Q: The target is a bacterial host attachment protein.

Target sequence: MSSKVGLWIDHRQAFIVYLSRDDVTTKTIPSNMEKHVRASGGSRSSTIYGPQDIVAEDRIYRKYKHHLDQYYEEVARALRGVNLILIMGPGEAKGELKKHLMKPGHAPKAAIMIETTDKMTEPQIIAKVKQHYSD

Starting minibinder sequence: MSVAEIREMLARRIVQLVAVFAQAALDLPKKKLKRLGESFDQSYKDAIRDMKKAVREQEKREAAQQ

A: Every structure and every effect on binding described here comes from computation, not experiment.

Q: Phe21, in the binder's first helix, rests against target Ala111. Could F21K boost affinity?

A: No, it is predicted to reduce binding sharply. No reliable bound arrangement emerges. Lysine probably brings a charge to a spot that suits a nonpolar side chain.

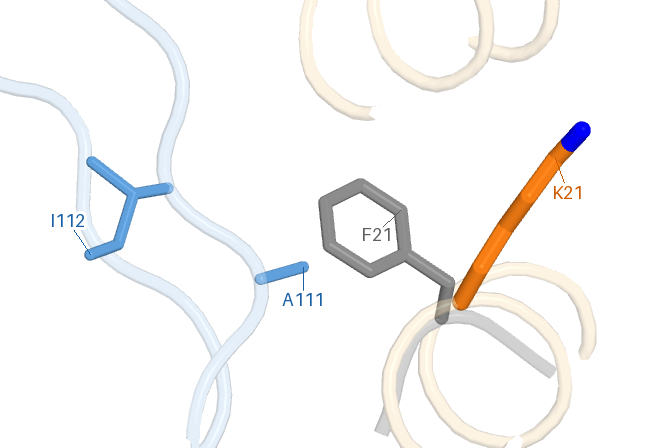
F21K beside target Ala111 and Ile112, with the old side chain gray, the new one orange and target residues blue. Throughout, dashed lines are the polar contacts of just the one model drawn; the text goes by what most predictions agree on, which may be fewer bonds.

Q: Pro29, in the loop between the binder's helices, lies against target Asp135. Verdict on P29K?

A: Strongly detrimental in the prediction, with no clear placement on the target. Proline restricts the backbone, so lysine may loosen the turn that positions the helices.

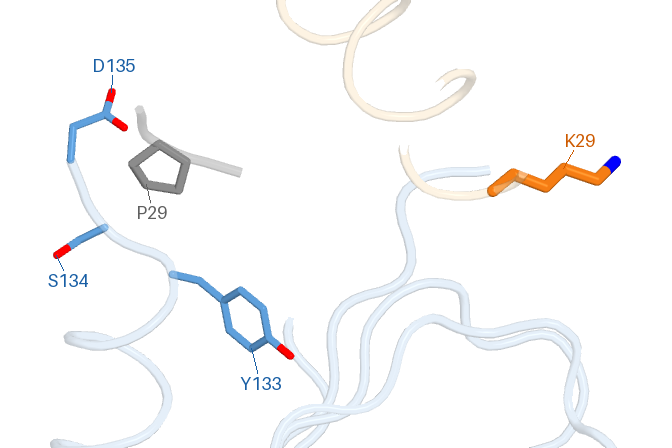
P29K laid onto the parent's pose, near target Tyr133, Ser134 and Asp135.

Q: Ala24, in the binder's first helix, just grazes target Leu84 and Ala111. Would A24I make a stronger or weaker binder?

A: Much weaker, as modelled, and the complex becomes uncertain. A light contact need not mean spare room, and branched isoleucine may be too bulky here.

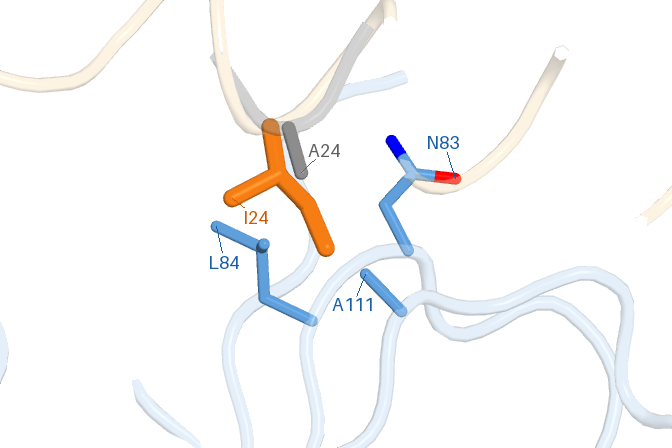
A24I overlaid on the parent's pose, with target Asn83, Leu84 and Ala111.

Q: Binder Met9 touches target Pro104. In the binder's second helix, Arg35 hydrogen-bonds to the target's Ile114 backbone, Leu36 meets target Met113, and Asp46 brushes target Lys98. Should M9A+R35Y+L36A+D46P be considered a gain-of-binding variant?

A: No, it shows a large predicted loss and no dependable pose. The alanines remove nonpolar surface, tyrosine may lose the backbone bond, and proline can disrupt a helix. None can be singled out.

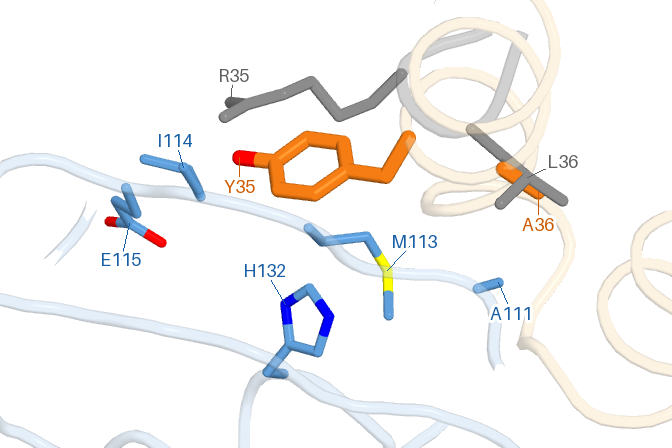
R35Y and L36A with target Ala111, Met113, Ile114, Glu115 and His132.

Q: Asp27, at the end of the binder's first helix, lightly touches target Ser2, Lys4 and Leu84. I only have budget for variants that improve binding. Does D27P qualify?

A: It doesn't; predicted binding drops steeply, and the binder's position is unresolved. Proline lacks a backbone amide hydrogen and may distort the end of the helix.

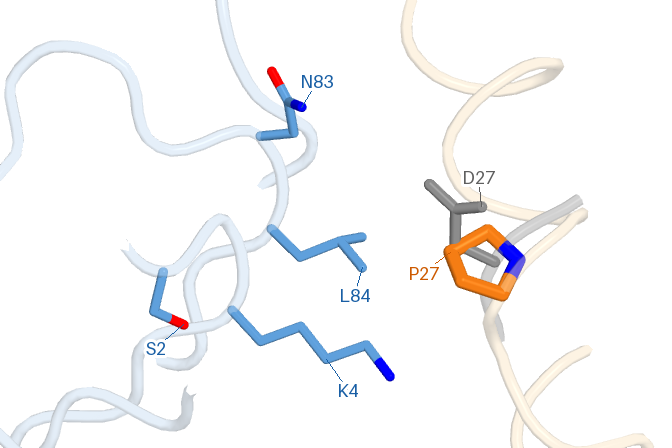
D27P near target Ser2, Lys4, Asn83 and Leu84.

Q: Binder Gln16 skims target Ala107, while binder Leu28, in the loop, nestles against target Leu84, Met113 and Tyr133. Binder Phe40 and Ala47 make no lasting target contact. Could Q16S+L28A+F40L+A47L boost affinity?

A: No, binding is expected to stay level, so the starting design remains the parent. Binder Ser16 grazes target Pro108, Ala28 keeps only target Leu84, and neither new leucine engages the target. Nearby, binder Asp27 and Lys31 gain hydrogen bonds to target Lys4 and Gln131, respectively, and binder Pro29 shifts from target Asp135 to Ser134. These adjustments may offset the lost packing.

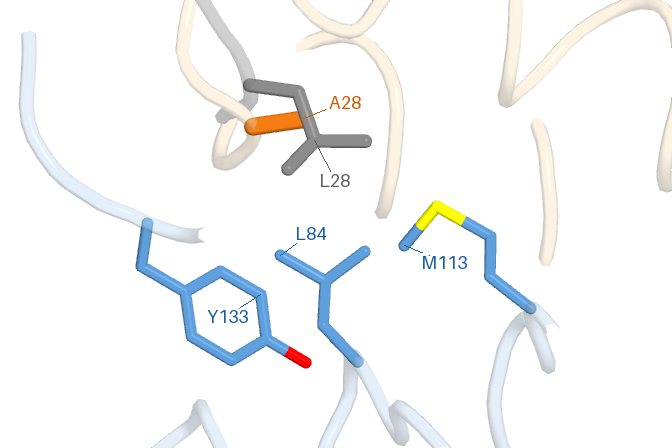
L28A with target Leu84, Met113 and Tyr133.

Q: Ala47, in the binder's second helix, has no steady partner on the target. Verdict on A47I?

A: Beneficial in the prediction, and this variant becomes the parent. Ile47 reaches target Met102, probably extending the hydrophobic interface. Leucine makes no such contact in the previous variant, so shape may matter, though the accompanying substitutions cloud that comparison.

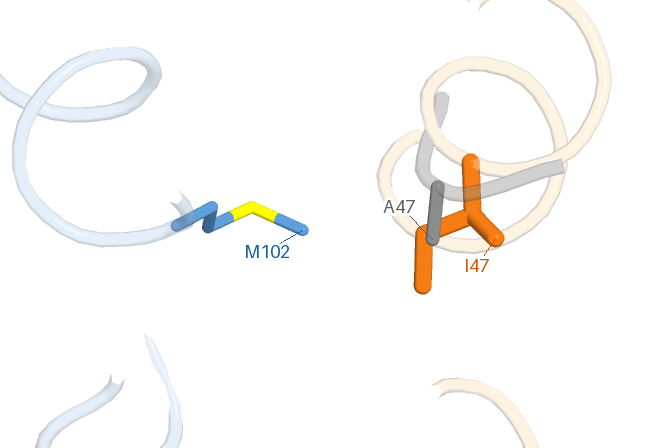
A47I beside target Met102.

Q: Gln42, in the same binder helix, makes a glancing contact with target Lys98. Would you call the Q42M variant stronger or weaker?

A: Far weaker by prediction, with no trustworthy complex. A polar side chain may be preferable beside lysine, but so faint a contact doesn't explain so large a loss.

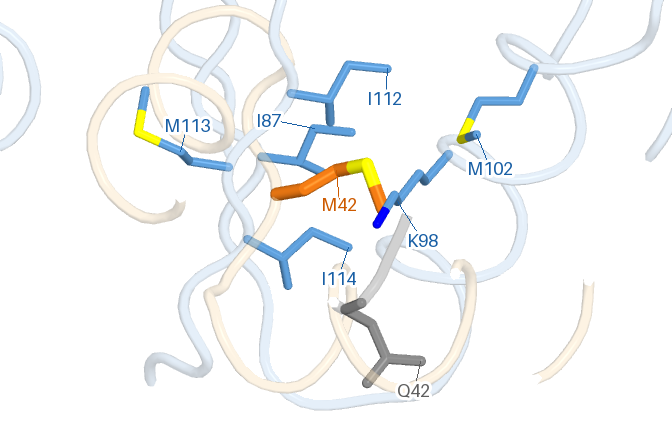
Q42M laid onto the parent's pose, with target residues including Lys98, Met102 and Ile114.

Q: Binder Val20 sits against target Lys109, Ala110 and Ala111, and binder Asp27 brushes target Lys4 and Leu84. Binder Pro29 and Lys32 meet target Asp135 and His132, respectively. Is V20F+D27H+P29I+K32N a gain-of-binding variant?

A: No, computed binding falls heavily, and no convincing pose remains. Phenylalanine may crowd valine's site, and losing proline may relax the loop, but the individual effects can't be separated.

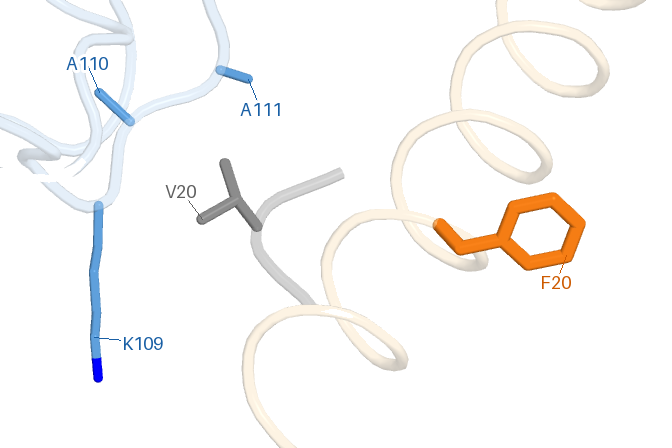
V20F overlaid on the parent's pose, with target Lys109, Ala110 and Ala111.

Q: Ser39, in the binder's second helix, hydrogen-bonds to the backbone of target Ile112 and touches target Met113. Does S39M earn a place in my budget?

A: It doesn't; predicted binding goes far down, leaving the placement uncertain. Serine seems to fit where the helix runs close to the target strand. Methionine needs more room and lacks the hydroxyl.

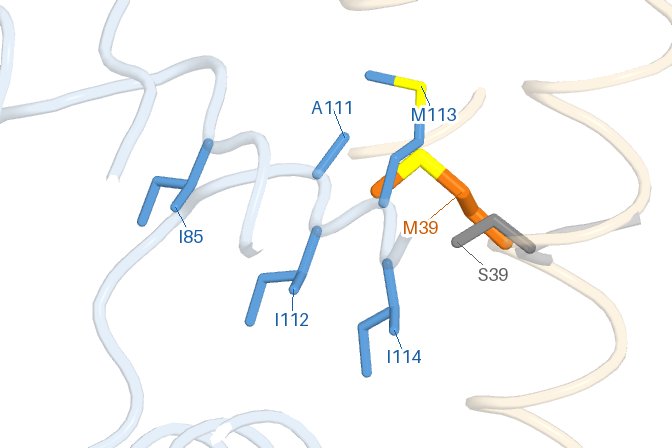
S39M laid onto the parent's pose, with target residues including Ile112, Met113 and Ile114.

Q: Binder Pro29 still contacts target Asp135. Could P29K boost affinity now that the parent carries Ile47?

A: No, it is again predicted to reduce binding greatly, without a settled pose. The added contact at target Met102 apparently can't make up for losing the loop's proline.

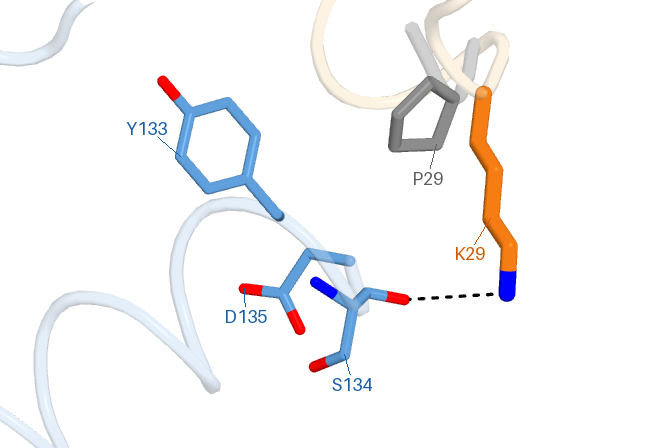
P29K near target Tyr133, Ser134 and Asp135.

Q: In this parent, Leu36 in the second helix only brushes target Ala111 and Met113. Verdict on L36F?

A: Detrimental, as modelled. Phe36 presses against target Leu84, Ala111 and Met113, and binder Ala24 settles onto target Leu84, but binder Ser39 loses its bond to the target's Ile112 backbone. The ring may shift the helix's seating, so more contact need not mean a better fit.

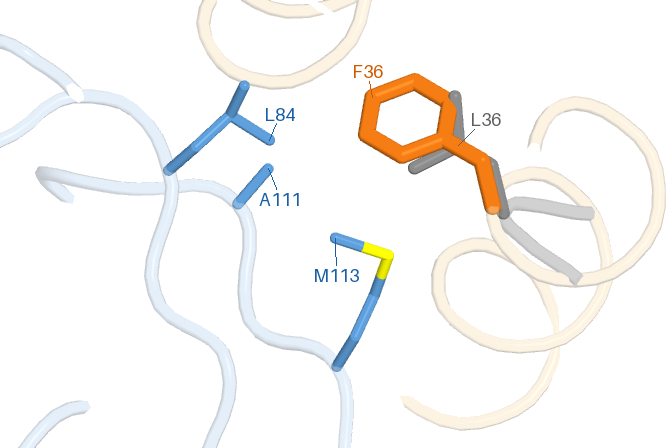
L36F with target Leu84, Ala111 and Met113.

Q: Binder Val20 lies along target Lys109 to Ala111. Binder Lys31 bonds to the backbone of target Ser134 and Asp135, and binder Lys32 touches target His132. Binder Arg35 bonds to the target's Ile114 backbone and forms a salt bridge with target Glu115. Would V20E+K31R+K32L+R35H be stronger or weaker?

A: Much weaker in the prediction, with no reliable docking. Burying glutamate in valine's place could be costly, and histidine may not reach arginine's partners. The blame can't be assigned to one substitution.

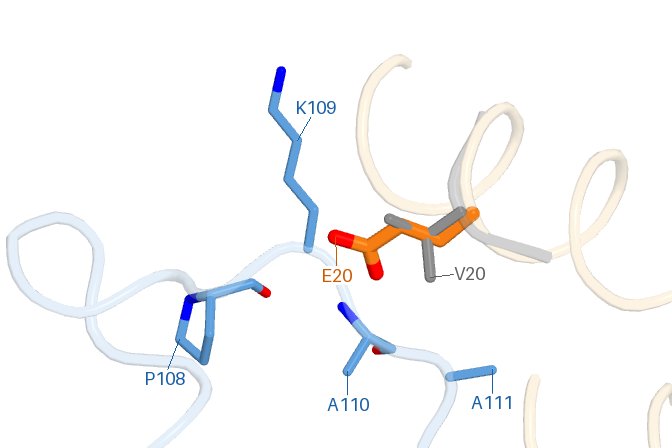
V20E overlaid on the parent's pose, with target Pro108, Lys109, Ala110 and Ala111.

Q: Arg13, in the binder's first helix, hydrogen-bonds to the backbone of target Met102 and leans on target Pro104. Should R13D be considered a gain-of-binding variant?

A: Yes, it gains predicted binding and joins A47I in the parent. Asp13 bonds to the backbone of target Gly105 and Ala107 and contacts target Pro108. Its short carboxylate probably suits this loop by accepting hydrogen bonds from backbone amides. Binder Met9 and Leu36 gain packing against target Gly105 and Met113, respectively. Binder Ser39 loses its bond to target Ile112 here too, so that bond appears dispensable.

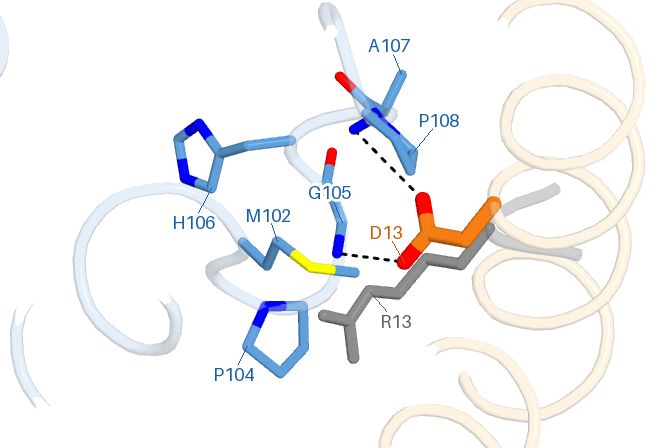
R13D with target Met102 and the stretch from Pro104 to Pro108.

Q: Binder Arg35 still bonds to the backbone of target Ile114. Does R35K qualify for my budget?

A: It doesn't; predicted binding is flat, and the parent stays. Lys35 keeps that bond, suggesting that either long, positive donor serves. Binder Lys31 loses its bond to the target's Ser134 backbone at no evident cost.

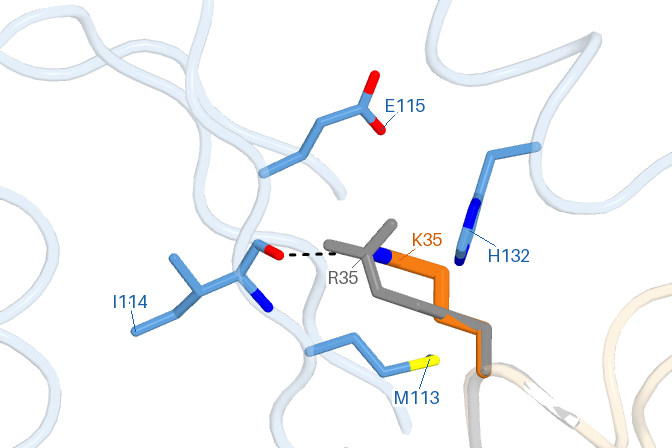
R35K with target Met113, Ile114, Glu115 and His132.

Q: Binder Asp27 only skims target Lys4 and Leu84. Could D27E boost affinity?

A: No, binding is expected to stay level, so the parent is unchanged. Glutamate keeps the charge and also reaches target Ser3 and Asn83, but its contacts are all faint, probably too faint to help.

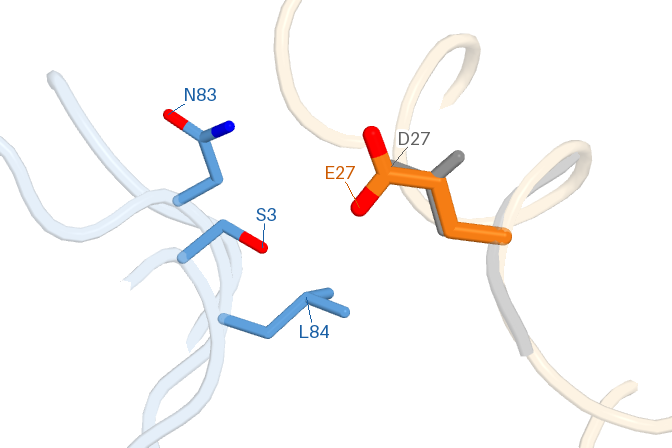
D27E near target Ser3, Asn83 and Leu84.

Q: Leu10, in the binder's first helix, has no steady target contact, and binder Leu28 rests on target Leu84, Met113 and Tyr133. Binder Asp27 and Arg35 have the contacts just described. Verdict on L10Y+D27E+L28A+R35K?

A: Beneficial by prediction, and all four carry forward. Binder Tyr10 lies against target Pro104. Binder Glu27 hydrogen-bonds to target Ser3 and Asn83 and, through its own backbone, to target Lys4. Binder Ala28 merely grazes target Leu84, which binder Ala24 now meets more closely. Binder Lys35 keeps its backbone bond and adds packing against target Met113 and His132. Binder Lys31 gains a bond to the target's Gln131 backbone, while binder Pro29 leaves target Asp135.

D27E and R35K are each neutral alone, so the gain may come from the tyrosine, from the smaller Ala28 letting its neighbors approach, or from the combination. No variant isolates the cause.

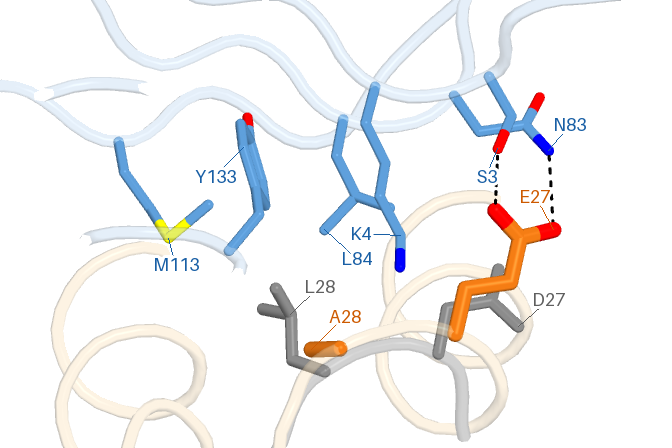
D27E and L28A with target Ser3, Lys4, Asn83, Leu84, Met113 and Tyr133.

Q: Binder Ala24 now sits against target Leu84. Would A24L give a stronger or weaker binder?

A: Far weaker, as computed, with no clear bound arrangement. Leucine fares as isoleucine does, which suggests that this position has room only for a small side chain.

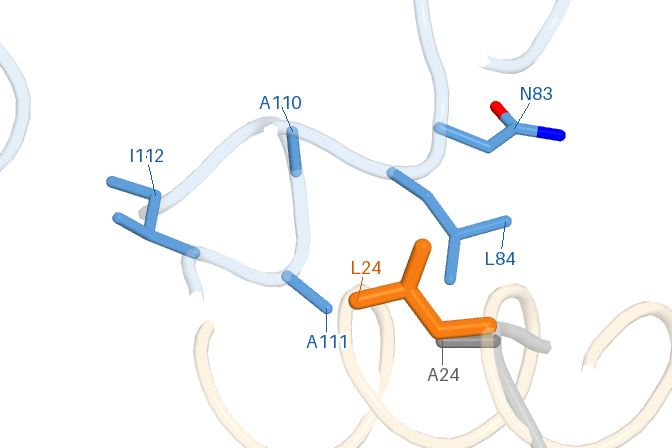
A24L laid onto the parent's pose, with target residues including Asn83, Leu84 and Ala111.

Q: Which design is best overall?

A: The one carrying L10Y+R13D+D27E+L28A+R35K+A47I, which is predicted to bind far better than the start and has a confidently modelled interface.

Its sequence: MSVAEIREMYARDIVQLVAVFAQAALEAPKKKLKKLGESFDQSYKDIIRDMKKAVREQEKREAAQQ

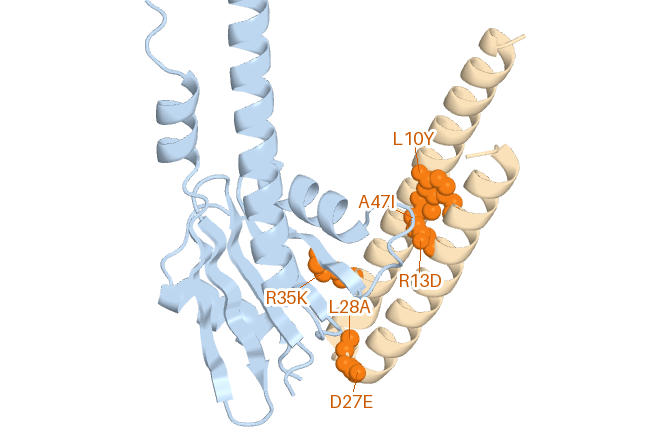
The whole final complex, with the target pale blue, the binder pale orange and side chains that differ from the start as orange spheres.

Q: What does this target want from a binder?

A: Along the binder's first helix, the predictions favor aspartate at 13 to bond with the target's backbone at Gly105 and Ala107, with binder Met9 and Tyr10 covering target Pro104. They favor nonpolar Val20 and Phe21 against the target's Pro108 to Ala111 stretch, and a small Ala24 against target Leu84. Binder Glu27 bonds to target Ser3 and Asn83, though only in the combination that includes Ala28. The binder's loop does best keeping Pro29.

On the second helix, they favor lysine or arginine at 35 for the target's Ile114 backbone, leucine at 36 and a small serine at 39 against target Met113, and isoleucine at 47 against target Met102. Polar contacts flank this patch in the model: binder Lys31 and Lys32 engage the target's C-terminal end, and binder Ser43 and Asp46 pair with target Lys98.

The predictions argue against extra bulk at binder positions 24, 36 and 39, lysine at 21 or 29, proline at 27 and methionine at 42. Phenylalanine or glutamate at 20 and proline at 46 also look risky, though they appear only alongside other substitutions.